# Side-chain swaps in a minibinder for FliJ

The target is the flagellar protein FliJ from Hyphomicrobiales.

Target sequence: MAASRAEKLARLVRVQRQIERMAEDELSHTLRAQAATEETQAALVDAVGSFDPVHAAMSHQYALRFQRLSARAQQLTGIKAMQERRVLTEKTKADRLDDQAAEATEDEERTADDEALLDLLEISLGARVNGTRPA

Starting binder sequence: MKKLKKLISKLKKALPTAKSASSLSKAYSLIDKAAREIAKIEKDIASGKMGGGSSAKELEKEKELVQALKTIWQFKRKKIN

Predicted structure:
């Protein structure tokens, strides 16, 4: 049995909602990476100023690592902005498909209602022509 | 070179605790002083007043540290806003 337009669109909506959820998950991962980077940066700031002789001897390396993390933080901000746009795009696509699926369902229900009405009228006309008594 | 190292030491102690606009402004003043001291040492090396490749390598290490401390300053400045 061939799938109706409404059935095809419903499947596309499910696929598009899954793509939307995948985009949301990618954004969530990026947000966690940003938080982890910021936490490490704060720890490195403290380590650079530490009185502990081990940390004091390593202060140059801690500062250089902070600088590399700052570059990563900037990169993550750009990735976040791109992923926020992607989530909006995929949500918009899913919403449009959902509207189309609802339209197709409504159209198919109207067609089915029209056919049922015509069938009922044919039964009524047949009963009148044949003189059949209702049960 | 001793003056530069003293400025950097002051910076390393001042930056972790700087949380206000006033304390960050004081830390920036130290960054600015360190940058001017670096420029002075560069001139001394270029003119031959200060010795050789050992001094140039040590200065590059300290320049990298001052730049990294400036990056830390920018990080903390953003958190005020």
């Amino acid at each position: 049995m061939a799938a109706s337009r409404a059935e095809k669109l419903a499947r596309l909506v499910r696929v598009q909602r899954q793509i939307e959820r995948m985009a949301e998950d990618e954004l969530s991962h990026t947000l966690r990476a940003q938080a982890a980077t910021e936490e490490t940066q704060a720890a490195l700031v403290d380590a650079v100023g530490s009185f502990d002789p081990v940390h004091a001897a390593m202060s140059h390396q801690y500062a250089l690592r902070f600088q590399r993390l700052s570059a990563r933080a900037q990169q993550l901000t750009g990735i976040k902005a791109m992923q926020e746009r992607r989530v909006l795009t995929e949500k918009t696509k899913a919403d449009r498909l959902d509207d189309q699926a609802a339209e197709a369902t409504e159209d198919e229900e109207r067609t089915a209602d029209d056919e049922a009405l015509l069938d009922l009228l044919e039964i009524s006309l047949g009963a009148r022509v044949n003189g059949t008594r209702p049960a | 070179m001793k003056k530069l190292k003293k400025l950097i030491s002051k910076l390393k102690k001042a930056l972790p605790t700087a949380k206000s606009a006033s304390s960050l402004s004081k830390a920036y003043s130290l960054i600015d002083k360190a940058a001017r001291e670096i420029a002075k040492i560069e001139k001394d090396i270029a003119s031959g007043k200060m010795g050789g490749g050992s001094s140039a390598k040590e200065l590059e290490k300290e320049k990298e540290l001052v730049q990294a401390l400036k990056t830390i300053w920018q990080f903390k400045r953003k958190k005020i806003n």

Every structure and effect described here comes from computer prediction, with no laboratory measurement.

## Glu64 to His

Does the binder gain or lose affinity for FliJ with the swap Glu64 to His?

Result: It is predicted to lose a great deal. Glu64, on the binder's third helix, only grazes the target's His60, Leu64 and Gln67, yet the mutant cannot be placed on the target with confidence. Such light contacts do not explain so large a loss. The starting design remains the parent, the best design so far, on which the next mutant is built.

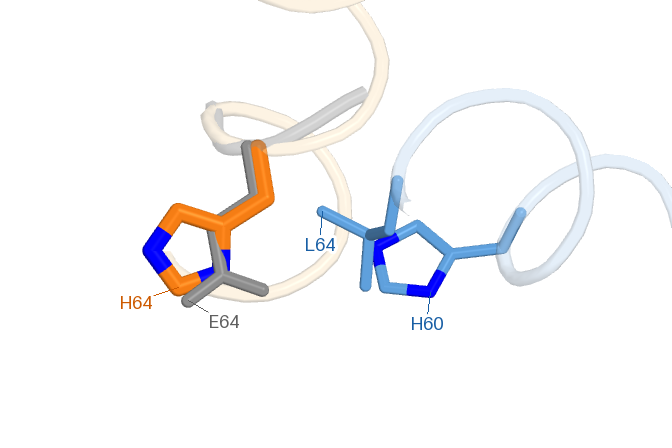
Glu64 to His, overlaid on the parent's pose, with the old side chain in gray, the new one in orange and the target's His60 and Leu64 in blue. Each close-up shows one of several predicted models, with close polar atoms joined by dashes; the text follows the consensus of the predictions, so the two can differ.

## Leu65 to Phe

Does Leu65 to Phe reduce the binder's affinity?

Result: No, predicted affinity increases. Leu65, also on the third helix, rests against the target's His60. Phenylalanine keeps that contact and extends to Ser59 and Ala63. A broad nonpolar ring plausibly suits this patch, where small side chains flank a histidine ring. This mutant becomes the parent.

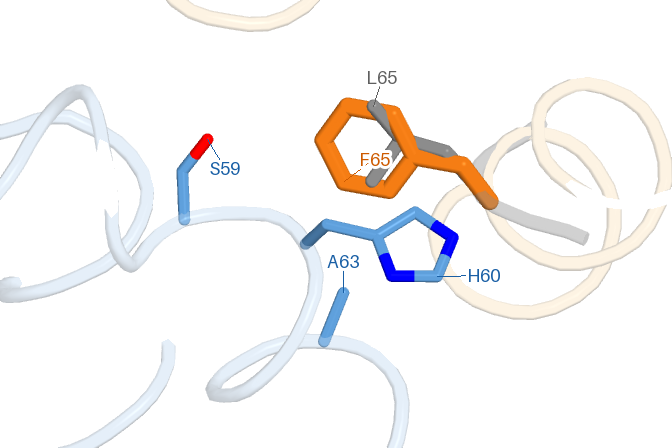
Leu65 to Phe beside the target's Ser59, His60 and Ala63.

## Lys76 to Ile

Does Lys76 to Ile give FliJ a stronger partner than the parent?

Result: No, the prediction is for a much weaker one. Lys76, toward the end of the binder's third helix, only brushes the target's Val45. Isoleucine might seem a natural match for a valine, but no reliable bound arrangement emerges, and the old contact offers little explanation. Lys76 stays.

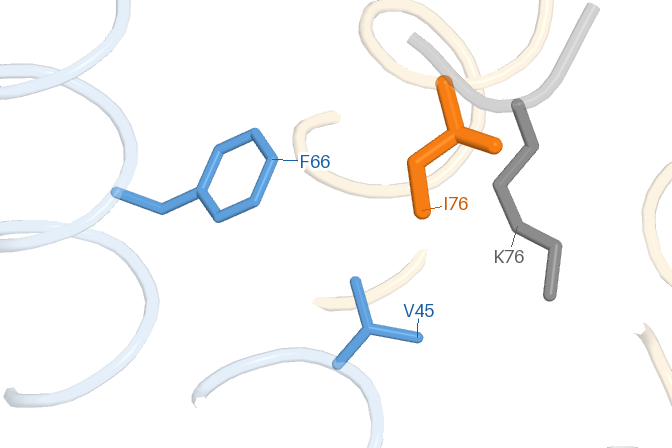
Lys76 to Ile near the target's Val45 and Phe66.

## Gln67 to Met and Leu69 to Trp

With Gln67 to Met and Leu69 to Trp, would the binder hold the target more firmly?

Result: No, it is expected to hold less firmly. Both positions lie on the third helix at the fringe of the interface, with the binder's Gln67 just reaching the target's Gln67 and Leu69 just reaching its Val48. The swaps add nonpolar surface and bulk, but the mutant's placement is uncertain. Neither can be blamed individually, and both are dropped.

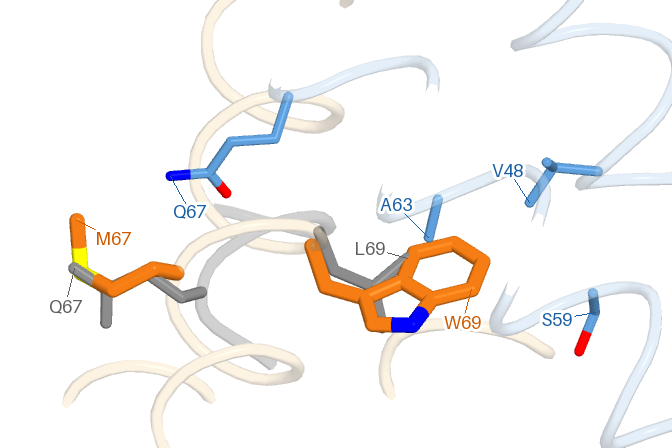
Gln67 to Met and Leu69 to Trp, with the target's Val48, Ser59, Ala63 and Gln67.

## Thr71 to Ile and Ile72 to Leu

Is the mutant with Thr71 to Ile and Ile72 to Leu worse at binding than the parent?

Result: Yes, it is predicted to be far worse. In the parent, both third-helix residues lie against the target's Phe66, and Ile72 also meets Val45. The mutant has no dependable docked structure. Both new side chains are nonpolar, so this patch may care about shape as well as greasiness, though the swaps cannot be separated. The parent is kept.

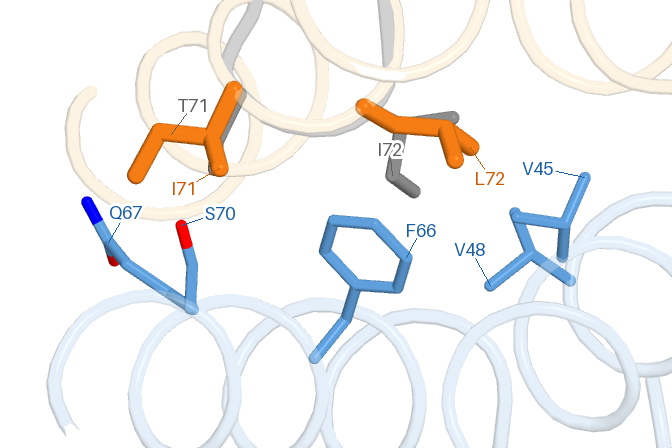
Thr71 to Ile and Ile72 to Leu, overlaid on the parent's pose, with the target's Val45, Val48, Phe66, Gln67 and Ser70.

## Phe65 to Tyr

Should Phe65 to Tyr be considered a downgrade from the parent?

Result: Yes, it is a computed downgrade. Tyrosine sits against the same target residues as phenylalanine, Ser59, His60 and Ala63, so the contacts do not explain the decline. One possibility is that its hydroxyl gives up some water without finding a hydrogen-bond partner. Phe65 stays.

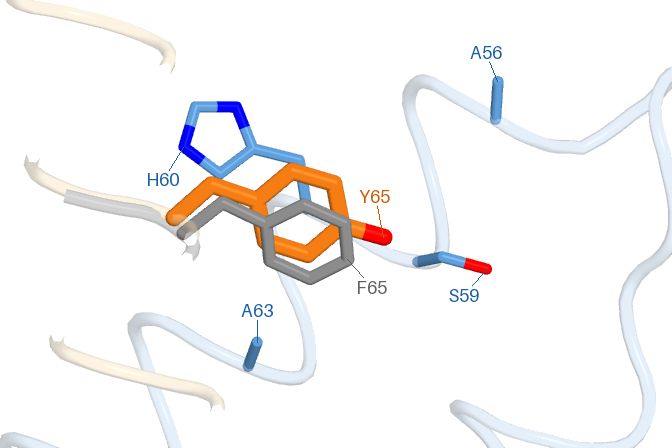
Phe65 to Tyr among the target's Ala56, Ser59, His60 and Ala63.

## Phe65 to Val

Does affinity rise or fall with Phe65 to Val?

Result: Neither; predicted affinity is about the same. Valine keeps the contact with the target's His60 but gives up Ser59 and Ala63. Elsewhere, the binder's Lys12 comes to rest on the target's Val48, while its Lys61 loses a backbone hydrogen bond with His60. These shifts may offset one another. Since valine matches phenylalanine while leucine falls short, size alone cannot account for the preferences here. Phe65 is retained.

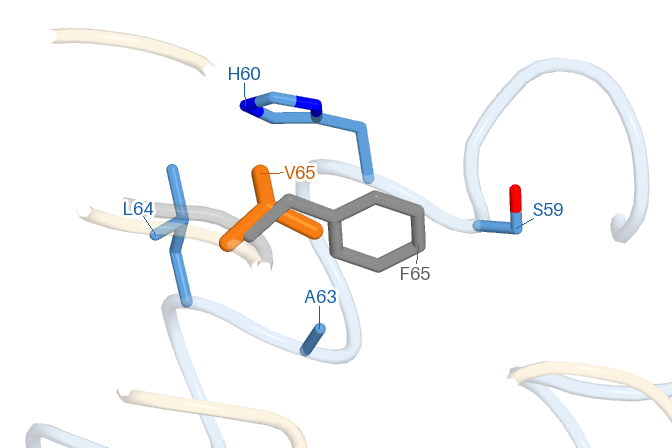
Phe65 to Val with the target's Ser59, His60, Ala63 and Leu64.

## Pro16 to Lys and Ile72 to Val

Do Pro16 to Lys and Ile72 to Val together lower affinity?

Result: Yes, modelled affinity drops sharply. Pro16, on the binder's first helix, lies against the target's Val45 and Gly49, while Ile72 meets Val45 and Phe66. The mutant cannot be docked with confidence. Lysine brings a charge to a nonpolar contact and valine shortens the side chain at 72, so either could spoil the packing around Val45. Neither is carried forward.

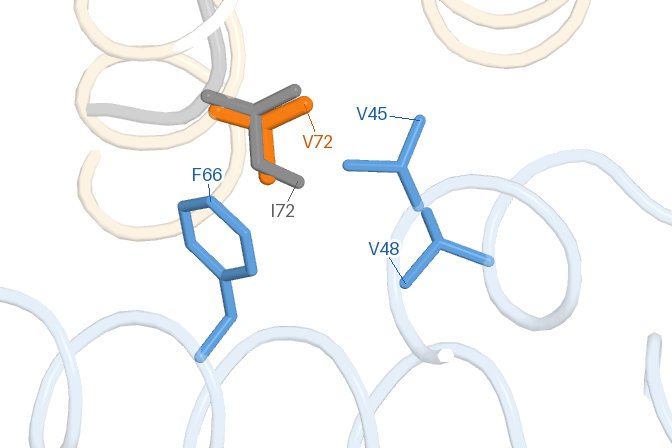
Ile72 to Val near the target's Val45, Val48 and Phe66.

## Lys12 to Arg and Phe75 to Ile

Do Lys12 to Arg and Phe75 to Ile make a stronger partner for FliJ?

Result: No, a far weaker one is predicted. In the parent, Lys12 on the first helix hydrogen-bonds to the target's Ser59, and Phe75 on the third presses against its Gln41 and Phe66. The mutant's position on the target is unresolved. Arginine preserves a charge whereas isoleucine removes an aromatic ring, but this mutant alone cannot show which change matters. The parent stands.

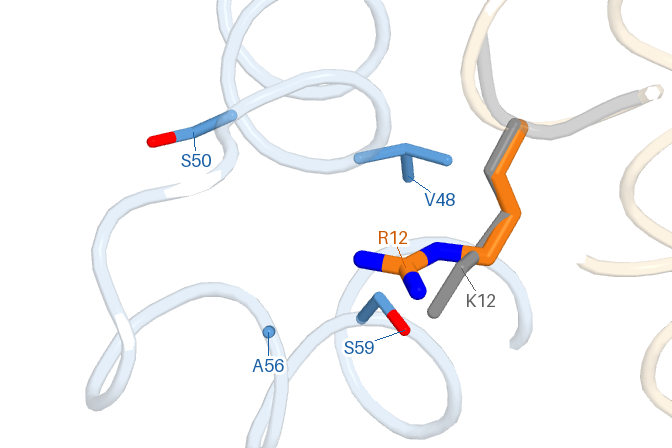
Lys12 to Arg, overlaid on the parent's pose, with the target's Val48, Ser50, Ala56 and Ser59.

## Glu64 to Gln

Would the binder grip more firmly with Glu64 to Gln?

Result: No, the expected grip is about as firm as before. Glutamate lightly touches the target's His60, Leu64 and Gln67, and glutamine skims only Leu64. The negative charge therefore seems dispensable in this parent. Glutamine closely resembles glutamate in shape, which may be why it is tolerated where histidine is not. Glu64 stays.

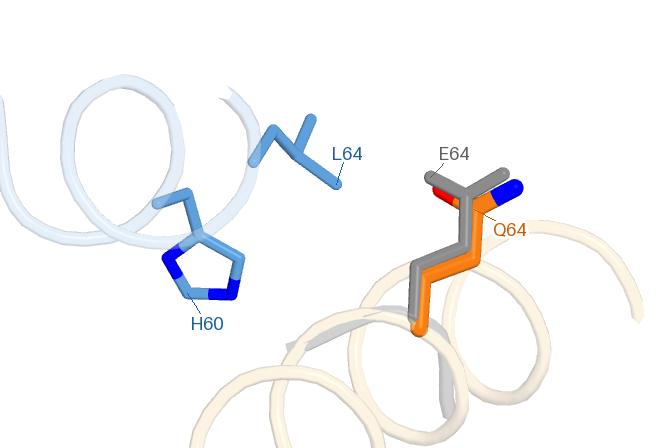
Glu64 to Gln beside the target's His60 and Leu64.

## Lys12 to Arg

With Lys12 to Arg alone, does the binder bind worse than the parent?

Result: No, it is predicted to bind far better. Lysine's hydrogen bond to the target's Ser59 gives way to bonds from arginine to the backbone of Val48 and Ser50, along with packing against Ala56. Arginine's flat guanidinium group can donate hydrogen bonds in several directions, which probably suits the backbone where this target helix ends.

Elsewhere, the binder's Pro16 picks up the target's Asp46, Ile72 picks up Val48, and Glu64 hydrogen-bonds to His60, although Lys61 loses its backbone bond with that histidine. This mutant becomes the parent. It also points to Phe75 to Ile as the damaging swap in the earlier pair.

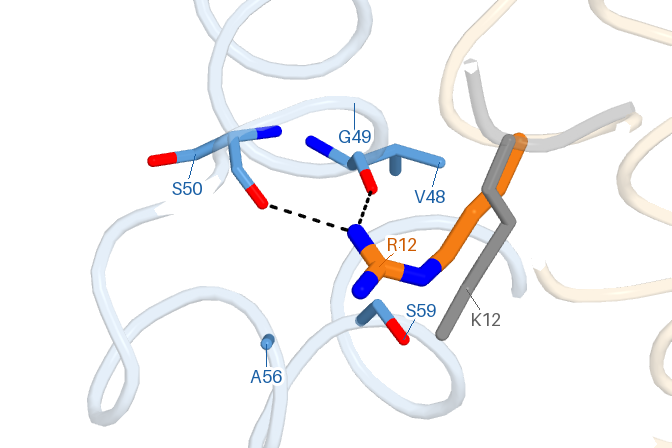
Lys12 to Arg with the target's Val48, Gly49, Ser50, Ala56 and Ser59.

## Phe75 to Leu

Is Phe75 to Leu a step down from the parent?

Result: Yes, a large predicted step down. In this parent, Phe75 spans the target's Glu38, Gln41, Val45 and Phe66, whereas leucine hardly reaches even Gln41. The binder's Ile72 also loses touch with the target's Ala63. As with isoleucine, a smaller aliphatic side chain apparently cannot cover the surface that a ring does. Phe75 is kept.

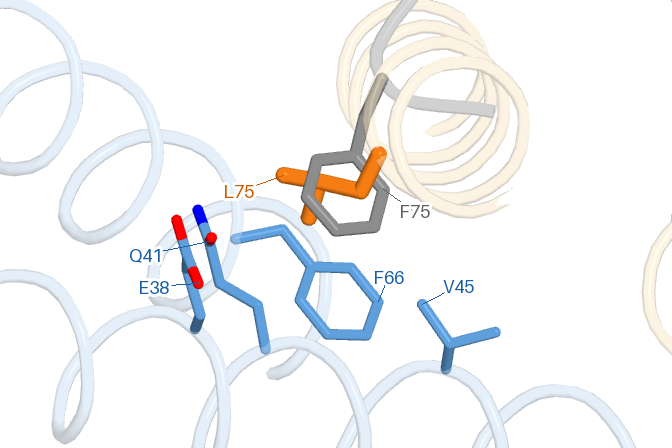
Phe75 to Leu facing the target's Glu38, Gln41, Val45 and Phe66.

## Arg12 to Tyr and Phe75 to Trp

Does the mutant with Arg12 to Tyr and Phe75 to Trp gain or lose affinity?

Result: It gains predicted affinity. Arginine bonds to the backbone of the target's Val48 and Ser50; tyrosine instead bonds to the backbone of Phe51 and Asp52 in the adjoining loop, and lies against Val48, Ala56 and Ser59. Tryptophan keeps the contacts of Phe75, extends to the target's Ala42, and hydrogen-bonds to Glu38 and Gln41. Each new side chain joins an aromatic surface to a polar group, which plausibly suits these mixed sites, but neither can take the credit alone.

The binder's Ser9 now meets the target's Pro53, and Lys13 trades packing on Phe51 for a hydrogen bond to the backbone of Gly49. The binder's Pro16 and Ile72 lose contact with Asp46 and Ala63, respectively. Both swaps go into the new parent.

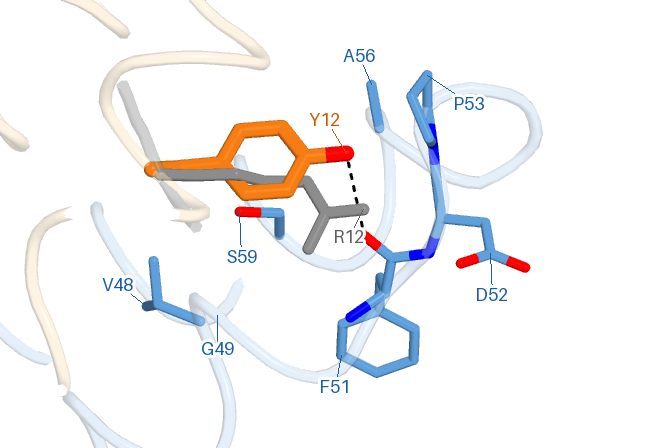
Arg12 to Tyr with the target's Val48, Gly49, Phe51, Asp52, Pro53, Ala56 and Ser59.

## Lys13 to Gln and Lys61 to Glu

Do Lys13 to Gln and Lys61 to Glu reduce affinity?

Result: Yes, computed affinity falls steeply. On the first helix, Lys13's hydrogen bond to the backbone of the target's Gly49 is lost, and glutamine only skirts Phe51, Asp52 and Pro53. On the third helix, position 61 grazes the target's His60 both before and after, while Ile72 regains its contact with Ala63. The missing bond may matter, as may the loss of positive charge near a site containing Asp46 and Asp52, but the swaps are not tested separately. Both lysines stay.

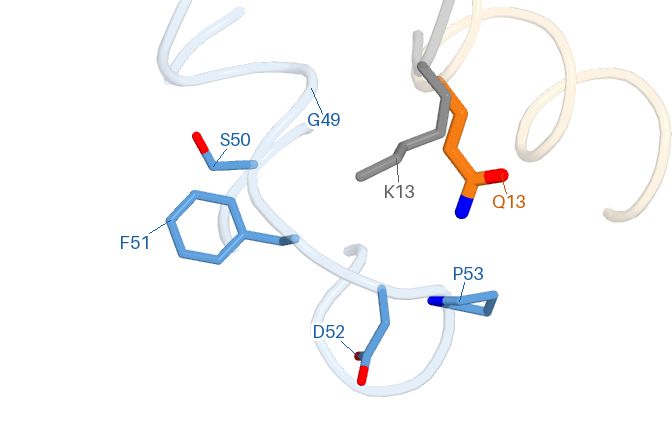
Lys13 to Gln near the target's Gly49, Ser50, Phe51, Asp52 and Pro53.

## Trp75 to Lys

Does Trp75 to Lys offer FliJ a stronger partner?

Result: No, the modelled partner is much weaker. Trp75 covers the target's Glu38, Gln41, Ala42, Val45 and Phe66 and hydrogen-bonds to Glu38 and Gln41. With lysine, no trustworthy complex is found. Lysine could in principle pair with Glu38, but a slim, flexible chain probably cannot replace the ring's packing. Trp75 remains.

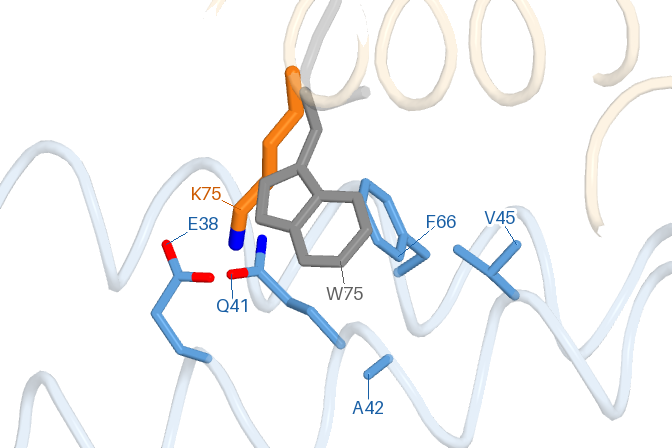
Trp75 to Lys, overlaid on the parent's pose, with the target's Glu38, Gln41, Ala42, Val45 and Phe66.

## Phe65 to Glu and Trp75 to Lys

Would the binder hold on more firmly with Phe65 to Glu and Trp75 to Lys?

Result: No, it is expected to hold far less firmly. Charged side chains replace both the ring against the target's Ser59, His60 and Ala63 and the ring spanning Glu38, Gln41, Ala42, Val45 and Phe66. The binding arrangement is again uncertain. Trp75 to Lys is very damaging by itself, so all this shows about Glu65 is that it does not rescue the mutant. The parent is unchanged.

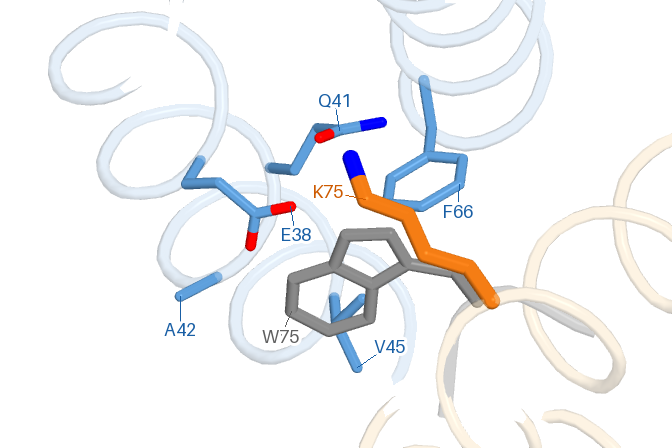
Trp75 to Lys in the double mutant, overlaid on the parent's pose, with the target's Glu38, Gln41, Ala42, Val45 and Phe66.

## The resulting design

The best design differs from the start by Lys12 to Tyr, Leu65 to Phe and Phe75 to Trp. It is predicted to bind far better than the starting binder, and its interface is modelled with confidence.

Final binder sequence: MKKLKKLISKLYKALPTAKSASSLSKAYSLIDKAAREIAKIEKDIASGKMGGGSSAKELEKEKEFVQALKTIWQWKRKKIN

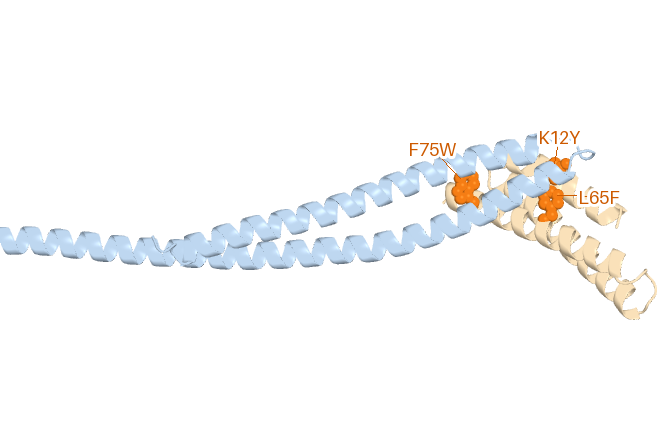
The whole final complex, with the target in pale blue, the binder in pale orange and the side chains that differ from the start as orange spheres.

## What does FliJ want from a binder?

The predictions favor a large aromatic side chain at binder position 75, covering the target's surface from Glu38 and Gln41 across to Val45 and Phe66. Phenylalanine serves, and tryptophan adds hydrogen bonds. Leucine, isoleucine and lysine are best avoided there.

At position 12, they favor a side chain that can hydrogen-bond to the target's backbone between Val48 and Asp52 while packing against Ala56. Arginine clearly outperforms lysine, and tyrosine, tested only alongside Trp75, appears in the best design. At position 65, beside the target's His60, phenylalanine and valine do about equally well, ahead of leucine and tyrosine.

Around these anchors, the predictions favor keeping the binder's Pro16, Thr71 and Ile72 against the target's Val45 and Phe66 patch, and Lys13 near Gly49, although these are changed only in pairs. The binder's Lys79 forms a salt bridge with the target's Glu38 but is never varied. Even lightly touching positions call for care: position 64 accepts glutamate or glutamine, but histidine there, like isoleucine at 76, brings a large predicted loss.